# Substitutions in a nanobody against a Streptomyces DUF6415 protein

Target, a DUF6415 family natural product biosynthesis protein: MSAPSPGADTSDAPPPSGPTRPAMCAAASWFLNQTTLPRHQTVKLFGEDFSAFLEQLIPQIEQLARRCAEDDTQALIALVALAGAAEARRRLGVAERPGLSGEVERVKRLARSVVALHDHYGALTDTLRHARP

Starting nanobody (VHH): QVQLQESGGGLVQAGGSLRLSCAASGNISSIEADGWYRQAPGKEREFVAGIVDPPSTSYADSVKGRFTISRDNAKNTVYLQMNSLKPEDTAVYYCAVLRRDTTNPSRYYMYWGQGTQVTVSS

Predicted complex (target, then binder):
Amino acid sequence: MSAPSPGADTSDAPPPSGPTRPAMCAAASWFLNQTTLPRHQTVKLFGEDFSAFLEQLIPQIEQLARRCAEDDTQALIALVALAGAAEARRRLGVAERPGLSGEVERVKRLARSVVALHDHYGALTDTLRHARP
Amino acid sequence: QVQLQESGGGLVQAGGSLRLSCAASGNISSIEADGWYRQAPGKEREFVAGIVDPPSTSYADSVKGRFTISRDNAKNTVYLQMNSLKPEDTAVYYCAVLRRDTTNPSRYYMYWGQGTQVTVSS
């Protein structure tokens, strides 16, 4: 994974990706917004980073969703988050593609899950915070 | 922002069936999940069934195998098919939708219908 300079006012360099949810979400959003095919090595590095992030975040989402589901009024929020985690698990199971275009599409699907689970994490933690008096 | 209209409630004998409908209107483009809840007299409102797309469903243990939730996307309507009804199913049934905030995607809003009475006599 390259460690590019922050590109908040431009999109010509990928933002740094790291273990934090915001950094990984920024990297995923950047990858999704590319209008040309990235170089093969770039796709490989982001794919590895997104996969590692999802592997760590999925169990956290599942645990938070189970806590939310203890309150029946929050069951729909829990259902949406669990569905997102299940989709991320399916995407992790898709084998790397031999062609660049196919591999870019696979990694874009991983990137979509990075963004989705980032959002679900926020919704679940916010829900749990407001559920306690 | 979202209006929900339930229908299909009523009085039925134990072992019978009912189908509840909930039509959604208004700002429906950001609905993420649909569900049914119920509240019996003197009890807290409880979850019954929920559905998201791509299709995934969840049911309370007390209704599994007897109730089926489904959605008609063309009509923006969610259904609850209730079979093998028991007196314990007597409650006001509420349709619910979970809508994602358009400006803060980590925030959800829950919208509720007015409820429809289901009474199951022995």

The site was mostly helical. The nanobody initially covered a hydrophobic stretch of the target, Ala75 to Val80, and the adjacent loop residues Asp72 and Thr73, while CDR3 also reached target Asp119, Gly122 and Ala123. Numbering runs sequentially along each chain, without an antibody scheme.

All structures and effects described here were computed, not measured. Each variant was made from the best nanobody so far, the template, and compared with it.

## p.Arg100Gln

Arg100 in CDR3 formed a salt bridge with target Asp119. Replacing it with glutamine was predicted to be harmless, though it brought no gain, and the template stayed. Gln100 only grazed Asp119, suggesting that the charge pair contributed little.

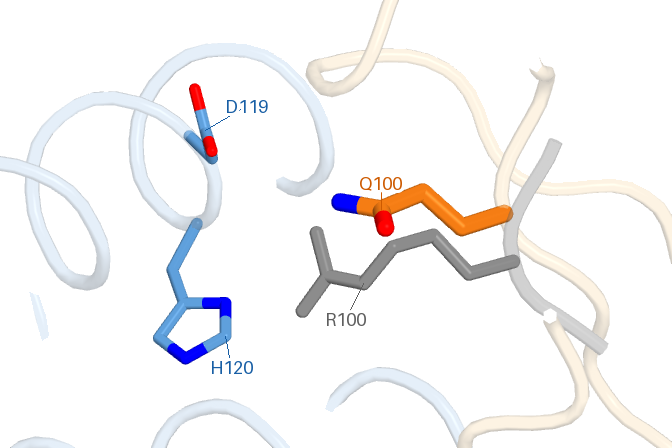
p.Arg100Gln near target Asp119 and His120, with the old side chain gray, the new one orange and target residues blue. The close-ups each come from a single predicted structure, whose polar contacts are dashed; the text counts only contacts that most of the models share.

## p.Gly35Lys

Gly35 in CDR1 lay at the edge of contact with target Leu76. With lysine there, predicted affinity fell sharply, and the variant was dropped. No reliable complex could be modelled. Glycine probably left room for the target helix that a long, charged side chain would have taken up.

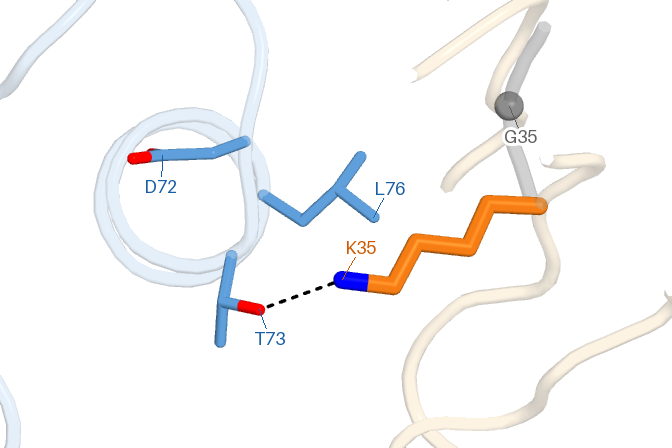
p.Gly35Lys with target Asp72, Thr73 and Leu76.

## p.Leu98Pro

Leu98 in CDR3 packed against target Leu76 and Ile77. The proline variant underperformed in silico and was discarded. Pro98 reached only Leu76, and nanobody Phe47 lost its backbone hydrogen bond to target Asp72. New contacts with target Val80, Ala83 and His120 did not compensate. Proline's short ring and constrained backbone may have unsettled the hydrophobic fit.

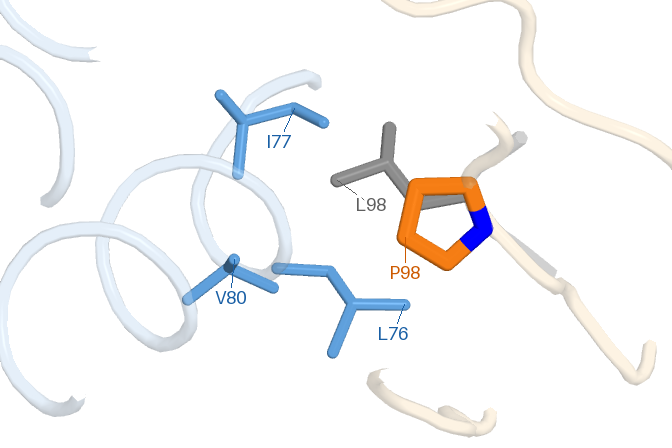
p.Leu98Pro with target Leu76, Ile77 and Val80.

## p.Ile51Val

Ile51 in CDR2 only brushed target Leu79. Shortening it to valine left predicted affinity about level, so isoleucine remained. Val51 was equally peripheral, which probably explained the tolerance. A backbone hydrogen bond between nanobody Ser106 and target Ala123 disappeared without evident cost.

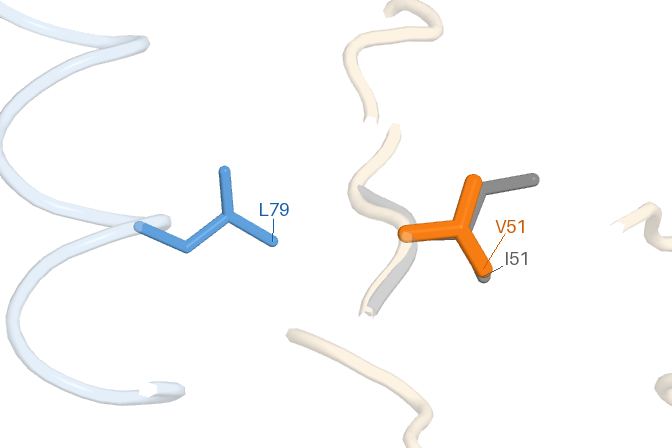
p.Ile51Val beside target Leu79.

## p.Pro105Ala

Pro105 in CDR3 rested against target Asp119. Alanine was predicted to be neutral and was not adopted. Ala105 made the same contact, so the proline ring seemed dispensable.

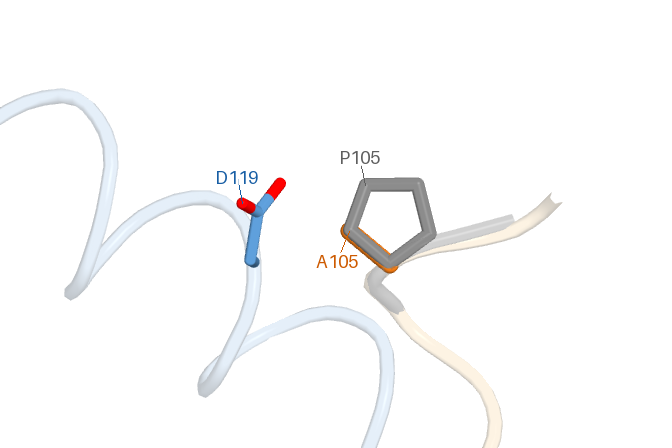
p.Pro105Ala beside target Asp119.

## p.Ala33Leu

Ala33 in CDR1 packed on target Leu76. Leucine was predicted to be severely harmful, and alanine stayed. The model could not place this variant with confidence. Although leucine suits a hydrophobic surface chemically, a methyl group may already have filled the available space.

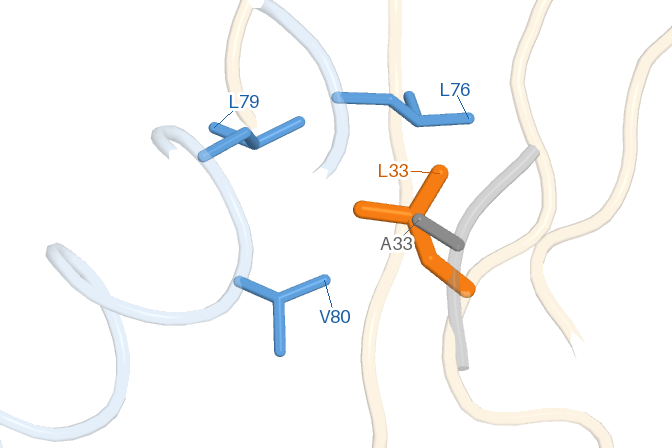
p.Ala33Leu with target Leu76, Leu79 and Val80.

## p.Ser56Phe

Ser56 in CDR2 made only glancing contact with target Leu79. Predicted affinity rose with phenylalanine, and this variant became the template. Phe56 lay across target Leu79, Leu82, Ala83 and Ala86, and nanobody Val52 also gained Ala83. The ring probably helped by burying a nonpolar stretch of helix that the small, polar serine had left uncovered.

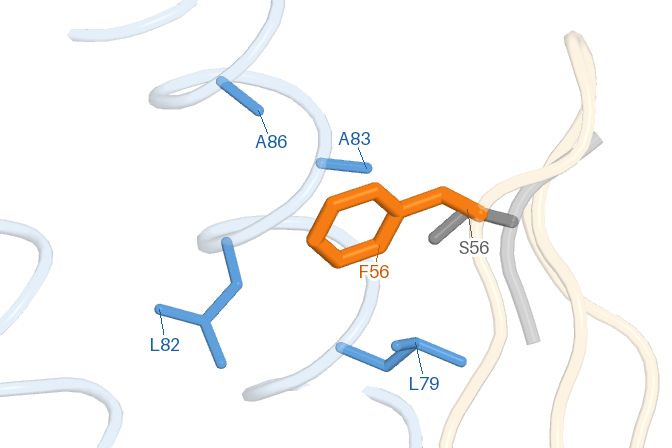
p.Ser56Phe with target Leu79, Leu82, Ala83 and Ala86.

## p.Asp34Arg and p.Ser106Leu

Asp34 in CDR1 skimmed target Leu76, while Ser106 in CDR3 hydrogen-bonded to the backbone of target Asp119 and packed on Gly122. Together, arginine and leucine scarcely changed predicted affinity, and neither was kept. Arg34 remained marginal. Leu106 packed on target Gly122 and Ala123 without the hydrogen bond, and nanobody Pro105 lost its contact with Asp119. The new packing may have offset those losses.

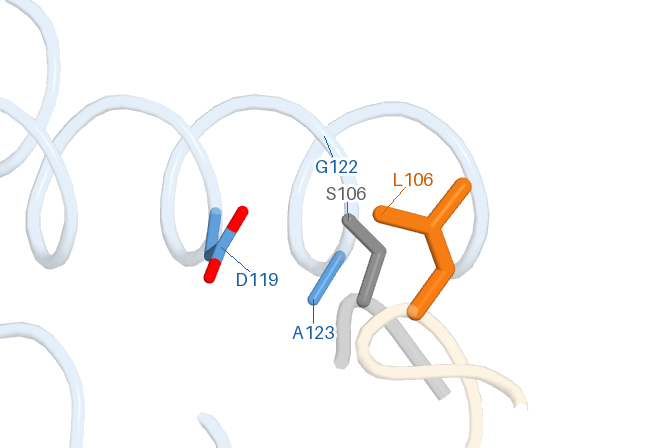
p.Ser106Leu with target Asp119, Gly122 and Ala123.

## p.Ile51Arg and p.Ser58Gly

In CDR2, Ile51 grazed target Leu79 and Ser58 packed against it. The variant carrying arginine and glycine performed like the template in silico and did not replace it. Both new residues made only faint contact with Leu79. Nanobody Phe47 gained packing on target Leu76, while nanobody Ala33 and Tyr108 lost theirs on Leu76 and Ile77, respectively. Neither original side chain appeared essential.

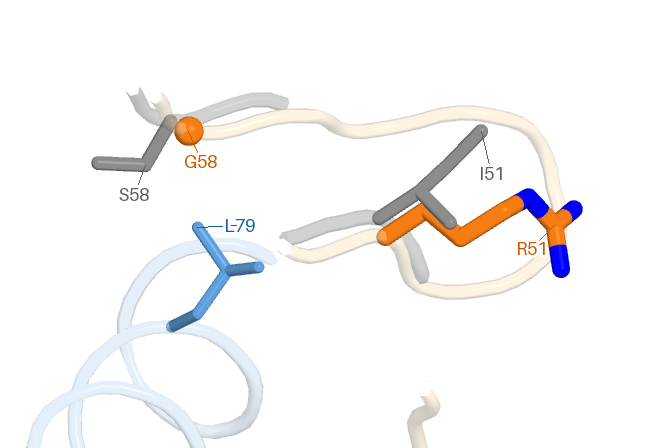
p.Ser58Gly and p.Ile51Arg near target Leu79.

## p.Glu32Lys and p.Met110Gln

Glu32 in CDR1 lay just within reach of target Val80, and Met110 in CDR3 packed on target Leu76. Lysine and glutamine together were predicted to boost binding, and both entered the template.

Lys32 remained peripheral, and Gln110 only brushed target Thr73 and Leu76. A close approach of like charges, nanobody Glu46 and target Asp72, disappeared. A more positive nanobody might have suited the acidic residues around the site, but the contacts offered no clear explanation, and neither substitution was tested alone.

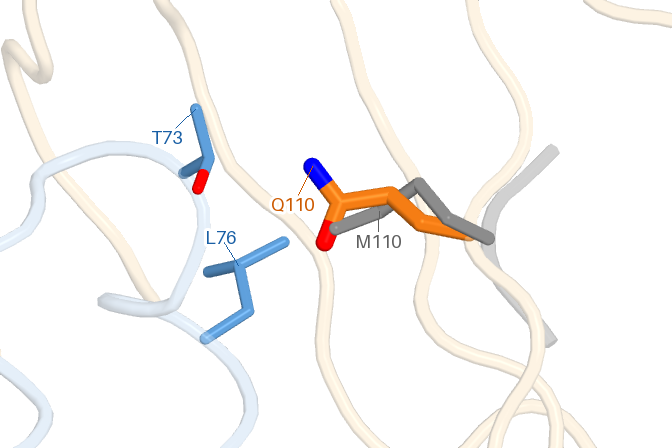
p.Met110Gln with target Thr73 and Leu76.

## p.Ser106Tyr

In this template, Ser106 hydrogen-bonded to the backbone of target Asp119 and packed on Gly122 and Ala123. Tyrosine made no appreciable difference to predicted affinity, so serine stayed. Tyr106 packed on all three residues but lacked the hydrogen bond. As with leucine, added surface contact may have substituted for the polar interaction.

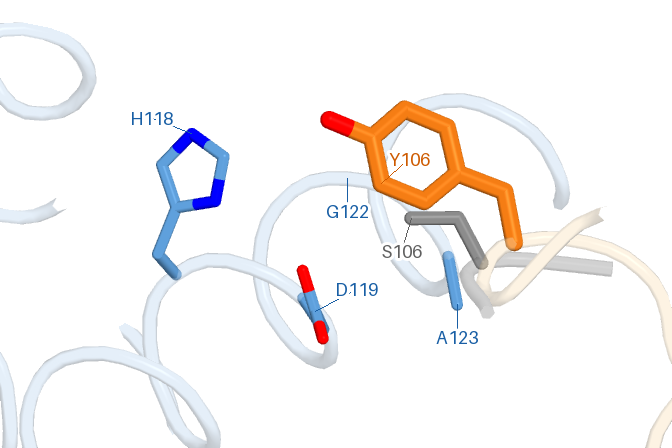
p.Ser106Tyr with target His118, Asp119, Gly122 and Ala123.

## p.Arg99Lys

Arg99 in CDR3 had no persistent contact with the target. Lysine was predicted to be harmless but no improvement, and the template stood. Lys99 also stayed clear of the target, consistent with a charge-preserving exchange outside the interface.

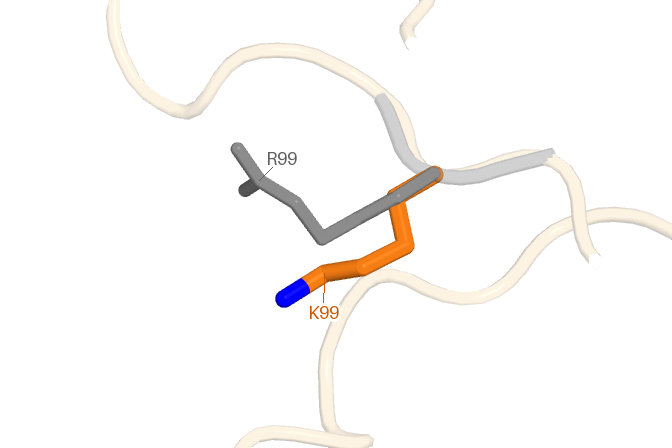
p.Arg99Lys, with no target residue near enough to draw.

## p.Arg99Lys and p.Ser106Tyr

This variant combined lysine at the noncontacting Arg99 with tyrosine at Ser106, which had engaged target Asp119, Gly122 and Ala123. Predicted affinity again held steady, and the pair was set aside. Lys99 made no lasting contact, Tyr106 packed only on Gly122 and Ala123, and nanobody Pro105 lost Asp119. Contacts with this aspartate again appeared expendable.

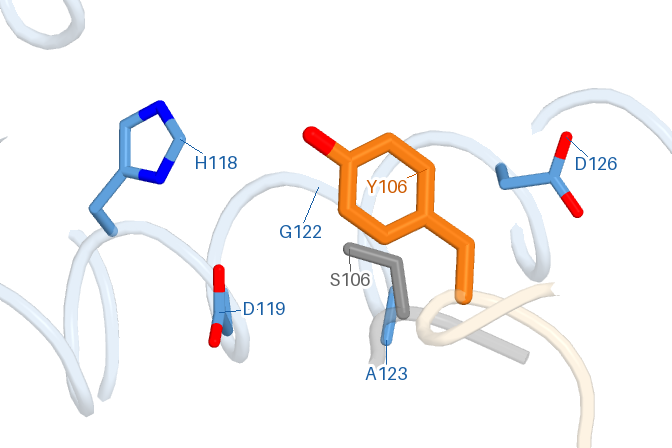
p.Ser106Tyr with target His118, Asp119, Gly122, Ala123 and Asp126.

## p.Val52Phe and p.Pro105Ile

Val52 in CDR2 packed on target Leu79, Val80 and Ala83, and Pro105 on target Asp119. Introducing phenylalanine and isoleucine was predicted to diminish binding greatly, and both were rejected.

Phe52 kept valine's partners, but nanobody Phe56 lost target Leu79 and Leu82. Ile105 only grazed Asp119, and nanobody Ser106 lost its hydrogen bond to that residue. Gains elsewhere, including a salt bridge from nanobody Arg107 to target Asp126, did not make up the difference. Because losses at Asp119 had been tolerated before, crowding of Phe56 by Phe52 seemed the likelier cause, although no variant isolated it.

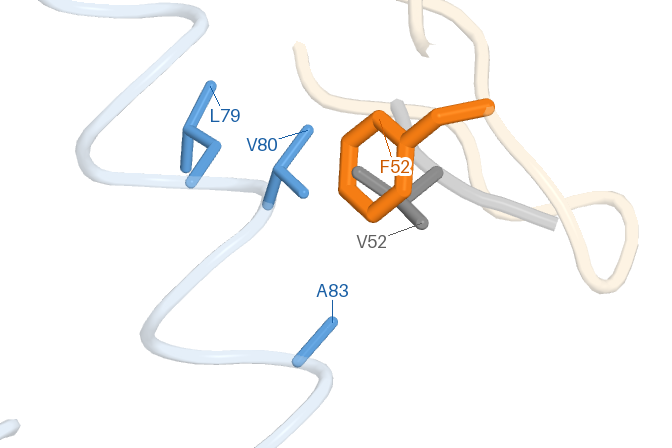
p.Val52Phe with target Leu79, Val80 and Ala83.

## p.Ala33Trp and p.Val97Ile

Ala33 sat against target Leu76, whereas Val97 in CDR3 had no regular target partner. With tryptophan and isoleucine, predicted affinity dropped steeply, and the template was retained. No dependable binding arrangement emerged. The earlier leucine result pointed to excess bulk at position 33, though a contribution from Ile97 could not be excluded.

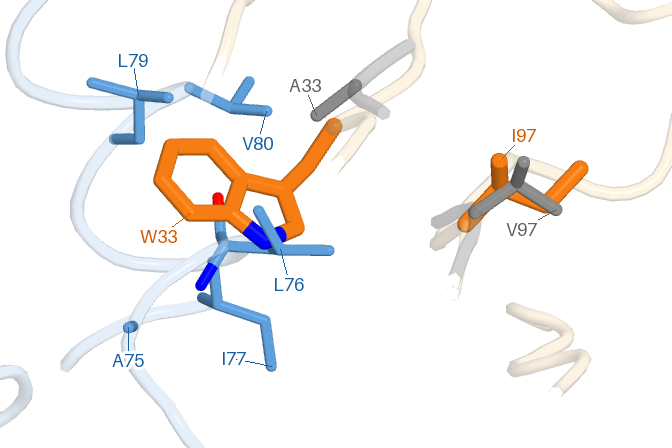
p.Ala33Trp and p.Val97Ile, laid onto the template's pose, with target Ala75, Leu76, Ile77, Leu79 and Val80.

## p.Gly35Ile and p.Thr57Ser

Gly35 lightly touched target Leu76, as Thr57 in CDR2 did target Leu79. The variant with isoleucine and serine underperformed by a wide margin in silico and was abandoned. Its placement on the target was too uncertain to assign contacts. Position 35 had now fared poorly with both a charged and a hydrophobic side chain, suggesting a lack of space, although the effect of Ser57 was not separated.

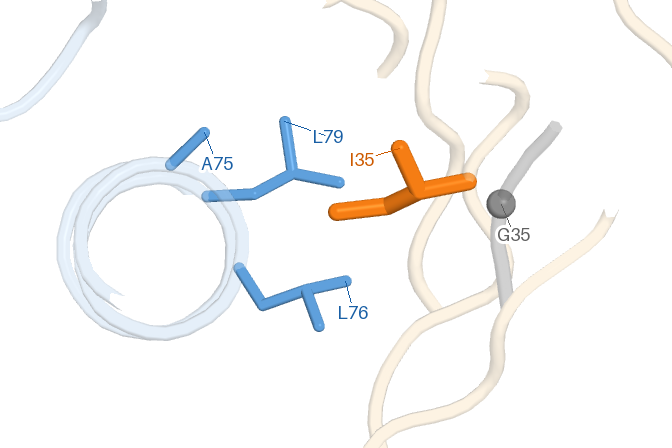
p.Gly35Ile with target Ala75, Leu76 and Leu79.

## p.Thr102Arg

Thr102 in CDR3 made no stable contact with the target. Arginine was predicted to have little effect and was not carried forward. Arg102 found no partner either, so extra positive charge at this position seemed to offer nothing. Nanobody Glu46 again approached target Asp72, without an apparent penalty.

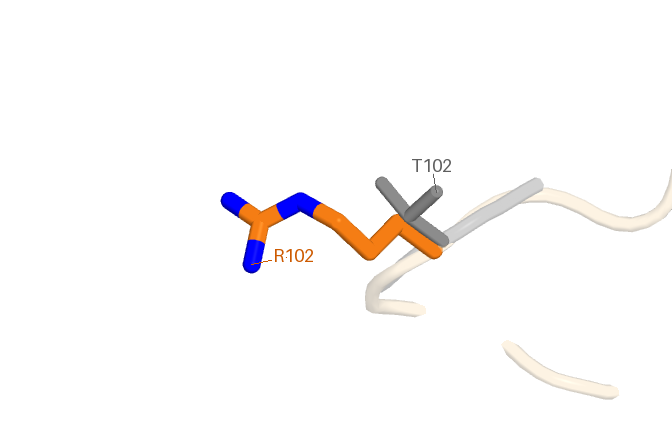
p.Thr102Arg, with no target residue near enough to draw.

## p.Ser58Tyr

Ser58 only skirted target Leu79 in this template. Predicted affinity fell with tyrosine, and serine was kept. Tyr58 did pack on Leu79, so added contact was not sufficient. The like charges of nanobody Glu46 and target Asp72 came close, but that had been tolerated in the preceding variant. Since glycine had been accepted here alongside p.Ile51Arg, the ring may have been too bulky, though the contacts did not establish this.

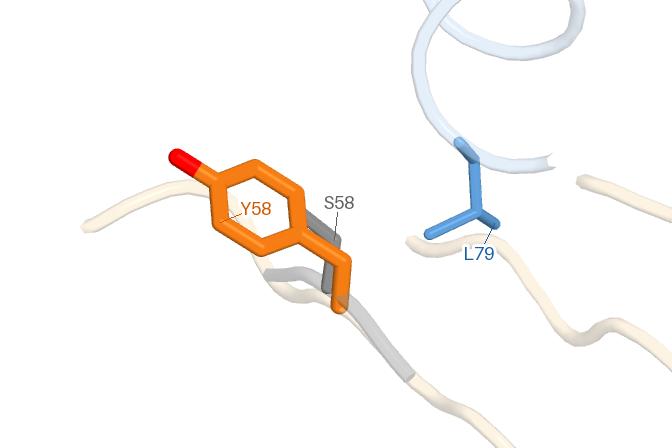
p.Ser58Tyr beside target Leu79.

## The resulting nanobody

The best design carried p.Glu32Lys, p.Ser56Phe and p.Met110Gln. It outperformed the starting nanobody in silico, and its interface was modelled with confidence.

Final sequence: QVQLQESGGGLVQAGGSLRLSCAASGNISSIKADGWYRQAPGKEREFVAGIVDPPFTSYADSVKGRFTISRDNAKNTVYLQMNSLKPEDTAVYYCAVLRRDTTNPSRYYQYWGQGTQVTVSS

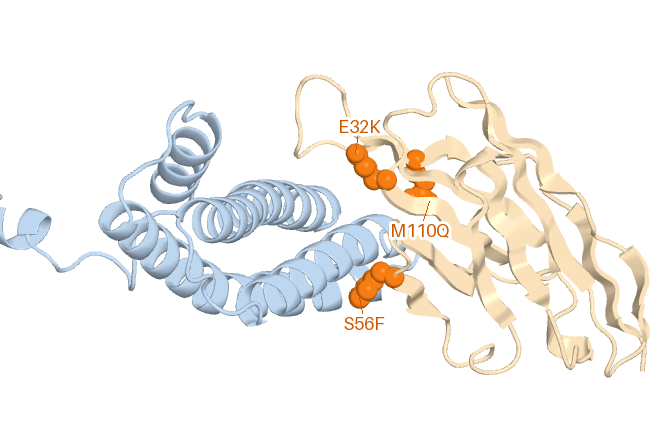
The whole final complex, with the target pale blue, the nanobody pale orange and side chains that differ from the start as orange spheres.

## What the target wanted from a binder

The predictions favored close hydrophobic coverage of the target helix from Leu76 to Ala86. On the nanobody, this meant an aromatic ring at 56 over target Leu79, Leu82, Ala83 and Ala86, a compact valine at 52 beside it, and leucine at 98 against target Leu76 and Ile77. Small residues were favored at 33 and 35, next to target Leu76. Framework Tyr37 and Phe47 hydrogen-bonded to target Asp72, but were never varied. Lys32 and Gln110 were predicted to be helpful as a pair, for reasons that remained unclear.

The CDR3 contacts around target Asp119 to Ala123 were more permissive. Glutamine at 100, alanine at 105 and tyrosine at 106 each left predicted affinity about the same. The predictions argued against bulk at 33 and 35, proline at 98, tyrosine at 58 and, less certainly, phenylalanine at 52. A larger side chain was favored where uncovered nonpolar surface lay within reach, and disfavored where the fit already appeared tight.